The target is a bacterial thymidine kinase: MAKLIFRYGAMSSSKTANALMVRYNYVEKGKKVVLLKPKCEDRDGAKIIKSRIGLEDPCEFAEDFLEQYKGEHYDCIIVDEVQFLSESVIDSLSDLVDEHNITVICYGLRTDFQNHLFPGAKRLMELADDIEQIKTICWCGERAHFNARILNGQMVTEGEQVQLGGNESYIALCRKHYKERIISDPNT

Our starting binder is a miniprotein of 66 residues: GRSEKLFKFADFMYKEIRKRFPGIPDADKEFLLLQELDEFTKAHENETREEVDSFMERVVRKLRAQ

A model of the two together, with the target as the first chain:
Amino acid sequence: MAKLIFRYGAMSSSKTANALMVRYNYVEKGKKVVLLKPKCEDRDGAKIIKSRIGLEDPCEFAEDFLEQYKGEHYDCIIVDEVQFLSESVIDSLSDLVDEHNITVICYGLRTDFQNHLFPGAKRLMELADDIEQIKTICWCGERAHFNARILNGQMVTEGEQVQLGGNESYIALCRKHYKERIISDPNT
Amino acid sequence: GRSEKLFKFADFMYKEIRKRFPGIPDADKEFLLLQELDEFTKAHENETREEVDSFMERVVRKLRAQ
């Protein structure tokens, strides 16, 4: 049975490498798979998905793929950076699951640096058959769920939900250290 | 190319780790493998049997410490 799957992780997690490995395993078994990303996400080149460890593959833009879809068979569709997709795009992905029997696996963030859901993540929390967290850890060793935005070595609490091309970086924290604004081990 | 070799290595390592540690959640194995793979790719451009064995020993040690 085809499923809609949401796998979310913090910003520094290995989401993209995981997505690329899933694609690799499908292709190794002779299955038809396509990688998608939001049209707004072109950081590594127009139609390529790259992980920081060196895994990479060609992709399509999700919005264009859905607009051009004519009923072709796929065993799986893998979508990265799904948090940037609109509710209507997520709904269209769910229609591929239901009407075309295509498993869709969505990777992305759940919440922004202020702990508000991204639009695509919100819709996936509502519609997905399976919801899984990709593990990452806080500096303290506990499971990290919260993305802190860092500017000039300090955690910031205000700003746009989506910040492209800035000097900001992101780290994953457990809830305790997110609330306390302690971004690294004070004893080092 | 290099990406294809990296895919094959990562896939092999993940399958070995799953076989050796069936009781550990898949999310923990994925996290550890990808963390260690990042360090391995920075340190090694050409792998040897000894370097692979050393990588495997580090992963095993960290899984047993959980």

Let's look first at the site. A helical stretch of the target presents the nonpolar A17, L20 and M21 and the aromatic Y24, interspersed with the polar N18, N25 and E28. Alongside it, R52 and I53 sit in a loop that leads into the strand G54 to D57. The site also takes in the loop S12 to S14, the strand residues R7 and E132, and a loop carrying I134 and K135.

Every structure and binding outcome here is computed, and none is measured. Each step makes one replacement in the binder, which we compare with the baseline, the best design up to that point.

## Step 1: T41V

We begin in helix 2 with T41V, which is predicted to be neutral. The starting design has no reliably modelled position on the target, while in the variant the valine rests against the target's I53. That nonpolar pairing brings no clear advantage, so we keep the starting design.

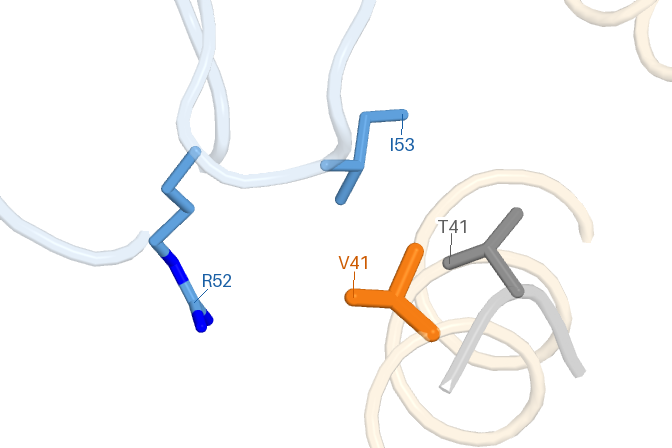
T41V near target R52 and I53, with the old side chain in gray, the new one in orange and target residues in blue. The close-ups each come from a single predicted structure, whose polar contacts are dashed; a bond that most other predictions lack is treated as absent in the text.

## Step 2: D11K

D11K reverses a charge in helix 1, and predicted affinity falls. Neither version can be placed on the target with confidence, so we have no contacts to explain the drop. Aspartate stays.

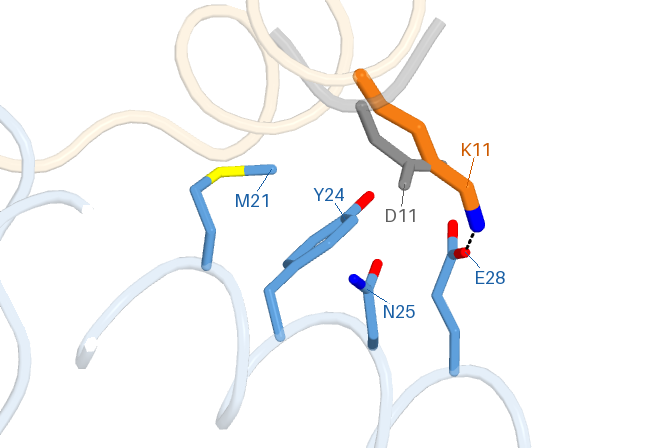
D11K with target M21, Y24, N25 and E28.

## Step 3: A27L

With A27L, in helix 2, the modelled interaction gets much stronger. The alanine version has no dependable placement, whereas the leucine lies against the target's R7 and E132. Both are charged, but their side chains also contain hydrocarbon segments, which leucine probably reaches better than a lone methyl group can. This becomes our baseline.

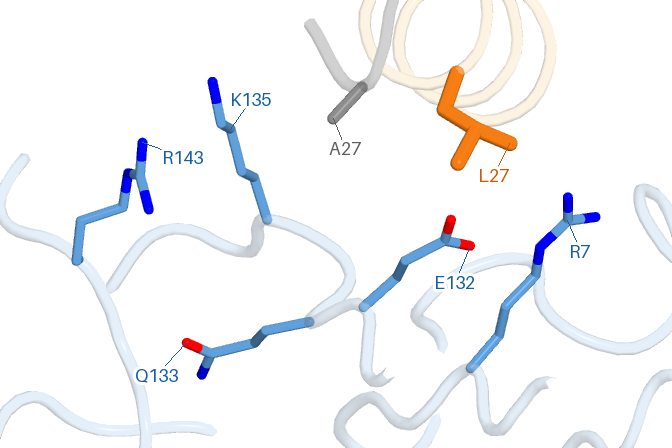
A27L with target R7, E132, Q133, K135 and R143.

## Step 4: F7L

Next comes F7L in helix 1, and it is predicted to be strongly deleterious. In the baseline, the phenylalanine nestles among the target's L20, M21, Y24, L55 and D57. With leucine, the binder's placement becomes uncertain. Both side chains are hydrophobic, and without a reliable structure we cannot say what leucine fails to supply. We retain F7.

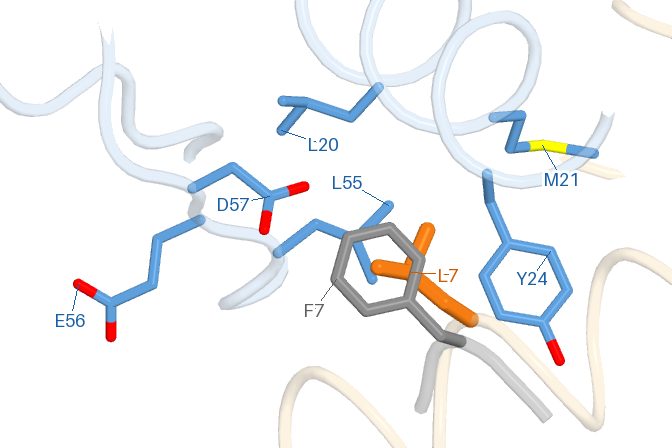
F7L among target L20, M21, Y24, L55, E56 and D57.

## Step 5: L34K

L34K puts a lysine into helix 2, and predicted affinity falls sharply. The leucine sits against the target's A17 and N18, while the lysine variant has no well-defined bound arrangement. A long, charged side chain plausibly fits poorly where a compact nonpolar one meets the target's helix. The baseline is unchanged.

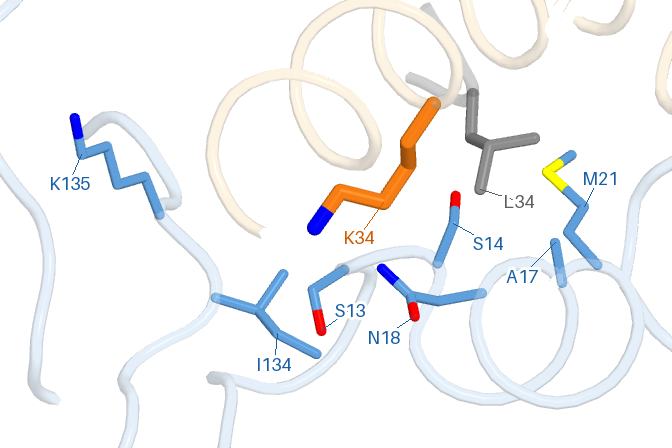
L34K with target A17, N18 and surrounding residues.

## Step 6: A10V

Back in helix 1, A10V is expected to enhance affinity. Alanine already touches the target's M21, and valine keeps the same partner. Its extra methyl groups presumably fill the space beside the methionine more completely. We carry V10 forward together with L27.

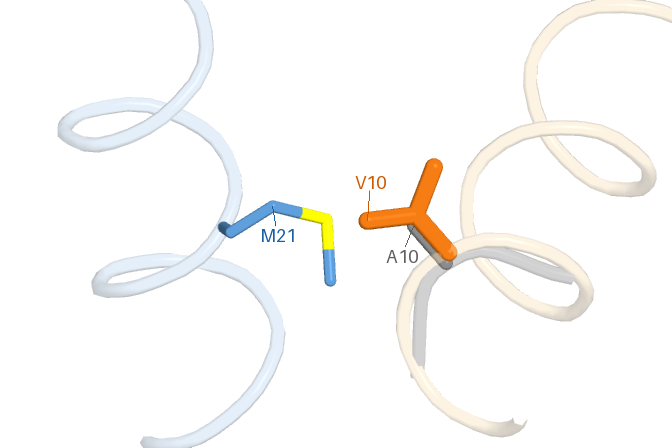
A10V beside target M21.

## Step 7: E47P

E47P changes a binder loop, and predicted affinity rises substantially. Neither the glutamate nor the proline makes a lasting contact with the target, so the interface does not explain this. Proline restricts the backbone and may help hold the binder in a suitable shape, although that is only an inference. P47 joins L27 and V10 in the baseline.

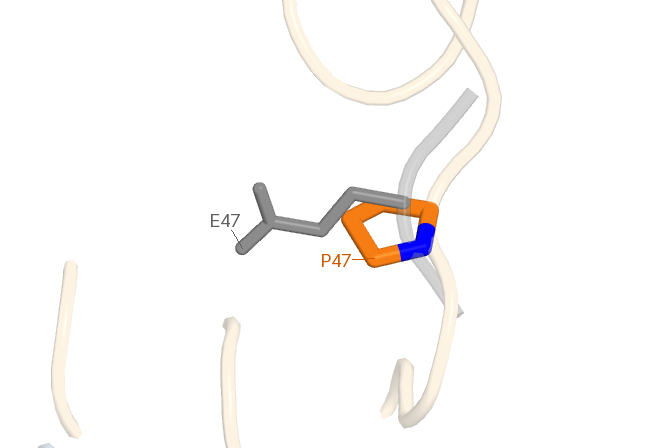
E47P, with no target residue near enough to be drawn.

## Step 8: L27D

We return to helix 2 for L27D, which is inferior by the score. Leucine's packing against the target's R7 and E132 gives way to a salt bridge between aspartate and the target's R143. The effects spread. The binder's F31 leaves target S14 and N18 for K135, T136 and I137, and the binder's Y14 loses its hydrogen bond to target N18. The new charge pair apparently does not make up for this rearrangement, and we keep leucine.

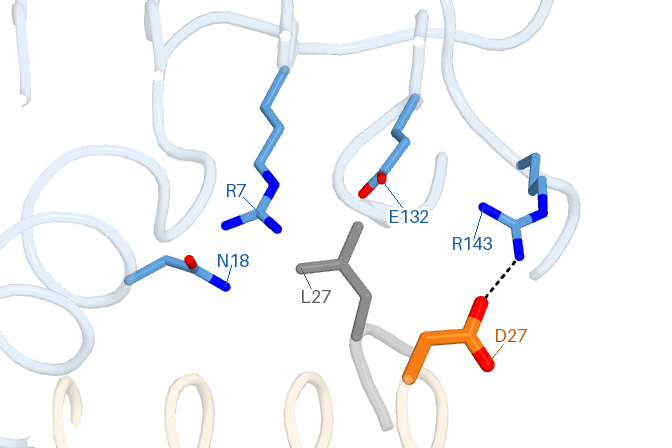
L27D with target R7, N18, E132 and R143.

## Step 9: L34F

When we try L34F in the same helix, the modelled interaction gets much weaker. Leucine contacts the target's A17 and N18; phenylalanine keeps A17, gives up N18 and reaches S14 and I53. The binder's F31 also picks up target K135 and I137.

Over in helix 1, however, L6 separates from target I53, and Y14 loses both its hydrogen bond to target N18 and its packing on M21. The larger ring may be levering that helix away. Taken with the lysine result, this suggests that position 34 needs a nonpolar side chain of about leucine's size. L34 remains.

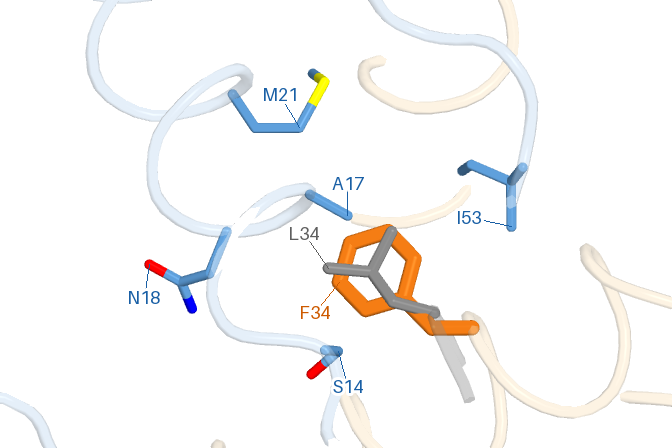
L34F among target S14, A17, N18, M21 and I53.

## Step 10: L37I

L37I, a turn further along helix 2, is expected to reduce affinity. Leucine leans on the target's I53, which isoleucine only grazes. The binder's Q35 also loses its packing on target S13 and its hydrogen bonds to the backbone of S13 and K135. These side chains are isomers, so shape is the likely cause: branching closer to the backbone may alter how the helix seats. We stay with L37.

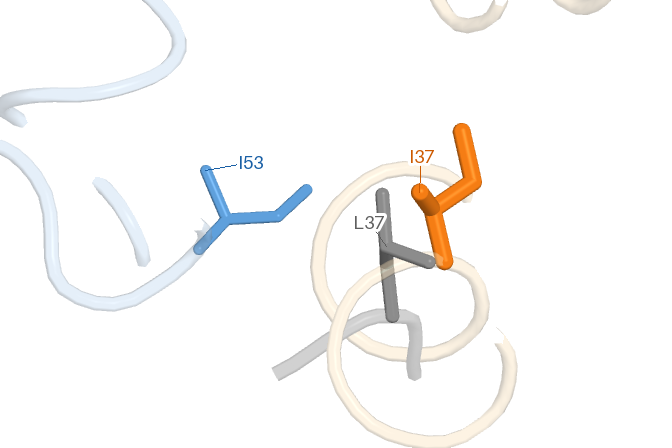
L37I beside target I53.

## Step 11: F7Y

F7Y adds a hydroxyl to the ring in helix 1, and predicted affinity holds about steady. Tyrosine preserves phenylalanine's packing against the target's L20, M21, Y24 and L55. It also touches target D57 and forms hydrogen bonds to that residue and to the backbone of E56. Why no gain? Perhaps the bonds only repay the cost of taking those polar groups out of water. The baseline keeps F7.

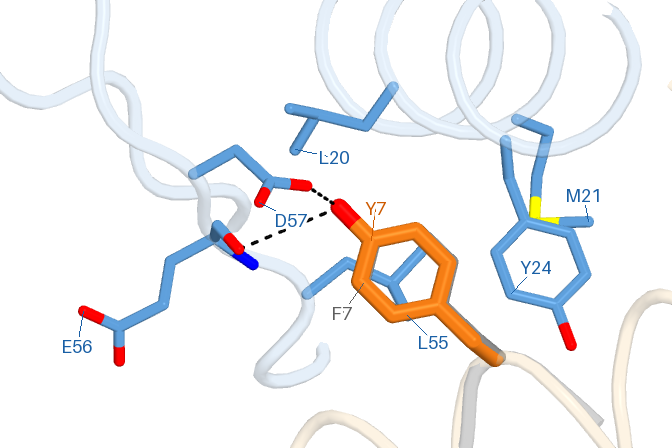
F7Y among target L20, M21, Y24, L55, E56 and D57.

## Step 12: K42Y

The replacement K42Y, in helix 2, is predicted to be neutral. Lysine holds a positive charge close to the target's R52. Tyrosine removes that pairing but finds no consistent partner of its own. Any repulsion was probably mild, and we do not adopt the change.

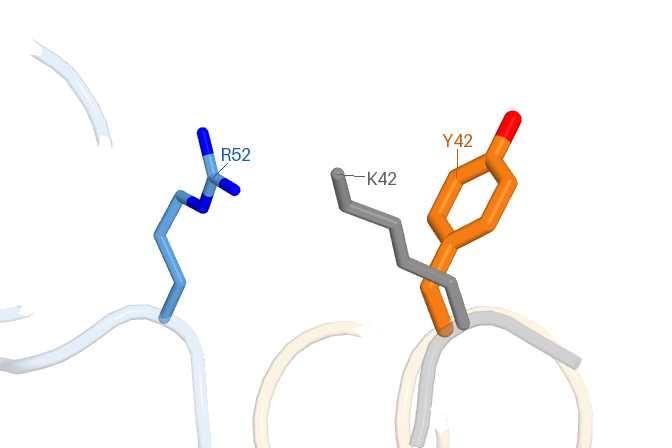
K42Y near target R52.

## Step 13: E4D

With E4D, early in helix 1, the modelled interaction is essentially unchanged. Glutamate just brushes the target's Y24, and the shorter aspartate has no persistent contact. There seems to be little to lose at this edge of the interface. E4 stays.

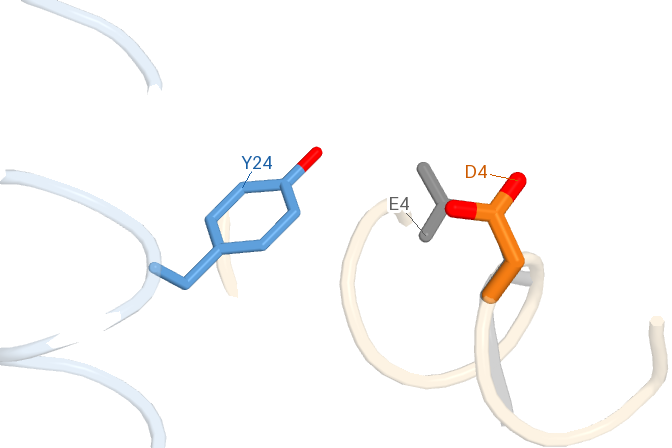
E4D near target Y24.

## Step 14: Y14I

Further along helix 1, Y14I is predicted to be deleterious. Tyrosine both packs against the target's M21 and hydrogen bonds to N18, whereas isoleucine can only pack. The binder's V10 gains contact with target L55, and its D11 with target M21. Meanwhile the binder's L6 leaves target I53, and its E30 and Q35 lose hydrogen bonds to target N18 and the S13 backbone, respectively. Tyrosine's reach and polar tip may therefore help align both helices, and we retain it.

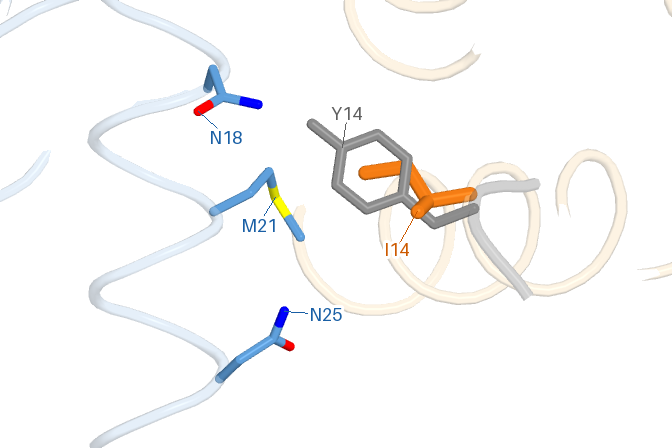
Y14I with target N18, M21 and N25.

## Step 15: E4Q

E4Q removes a negative charge from helix 1 and comes out about level by the score. Like glutamate, glutamine only skims the target's Y24. Together with the aspartate result, this suggests that neither length nor charge matters much here. The baseline stands.

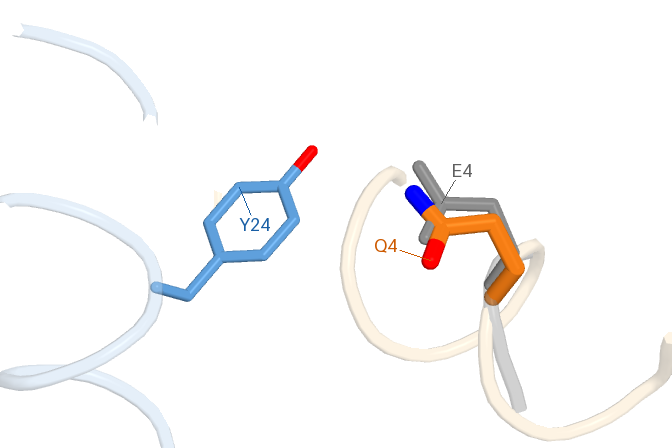
E4Q near target Y24.

## Step 16: T41S

For T41S in helix 2, predicted affinity hardly moves. Threonine and serine both make only glancing contact with the target's I53. Valine was also neutral in the starting design, so this position appears tolerant of small side chains. We keep threonine.

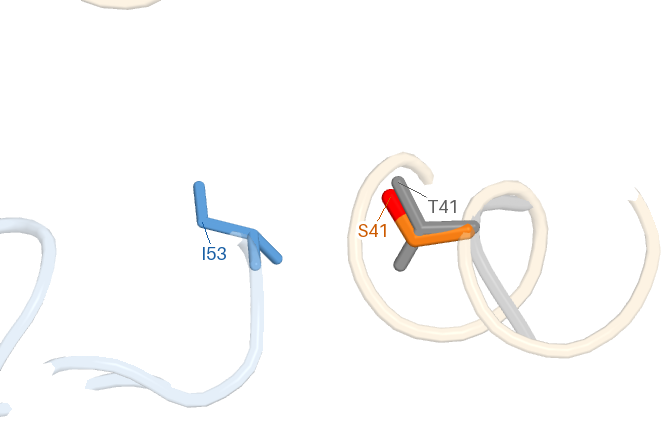
T41S near target I53.

## Step 17: F7T

F7T places a small polar residue in helix 1 and is predicted to be neutral. Threonine holds on to the target's M21 and Y24 but gives up L20 and L55, and the binder's D28 loses its salt bridge to target K135.

So we cannot claim that position 7 requires a ring. The contacts do not explain why threonine is tolerated when leucine fared so badly. Leucine was tried before V10 and P47 were present, and that earlier baseline may have been more fragile. F7 is retained.

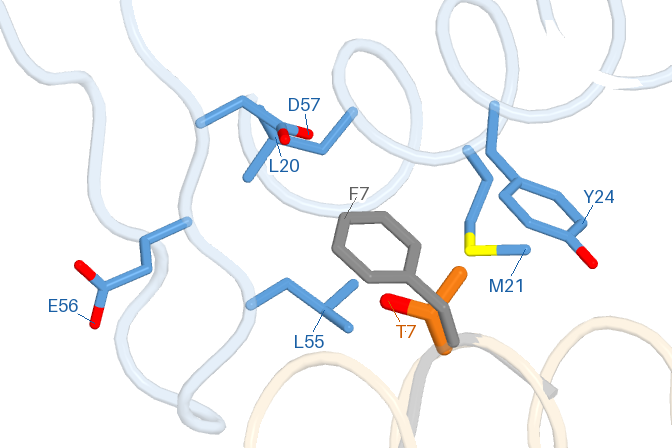
F7T among target L20, M21, Y24, L55, E56 and D57.

## The design and its interface

The best design overall is A10V+A27L+E47P, with a confidently modelled interface and a predicted affinity far above that of the start.

Here is its sequence: GRSEKLFKFVDFMYKEIRKRFPGIPDLDKEFLLLQELDEFTKAHENPTREEVDSFMERVVRKLRAQ

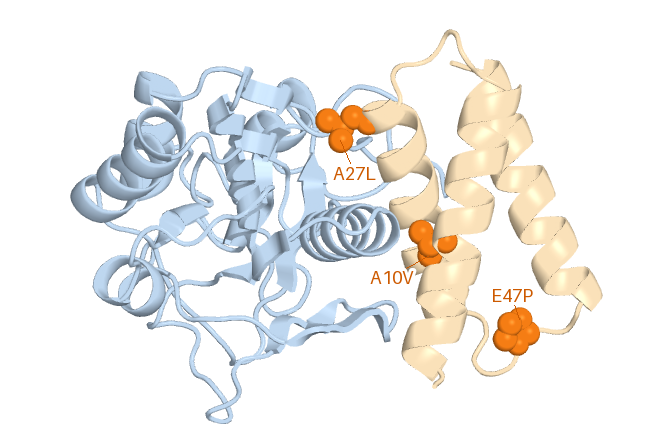
The whole final complex, with the target in pale blue, the binder in pale orange and the side chains of A10V+A27L+E47P as orange spheres.

What, then, does this target want from a binder? Along helix 1, the predictions favor nonpolar cover for the target's M21, with valine preferred to alanine at position 10, and a tyrosine at 14 that also bonds to target N18. The binder's L6 and F7 extend that cover toward target I53, L55 and Y24, although position 7 accepts tyrosine or threonine in the final background. The binder's D11 adds a hydrogen bond to target N25, and its K15 a salt bridge to target E28.

Along helix 2, the predictions favor leucine at 27 against the target's R7 and E132, at 34 against A17 and N18, and at 37 against I53. Around them, the binder's F31 supplies packing, E30 and Q35 hydrogen bonds, and D28 and D38 salt bridges, though none of these was varied. Away from the interface, proline is favored at 47, while positions 4, 41 and 42 are indifferent to the replacements tried.

The predictions argue against alanine or aspartate at 27, lysine or phenylalanine at 34, and isoleucine at 14 or 37. In earlier backgrounds they also disfavor leucine at 7 and lysine at 11. Above all, they favor side chains that fit their own patch of the target while leaving both helices seated.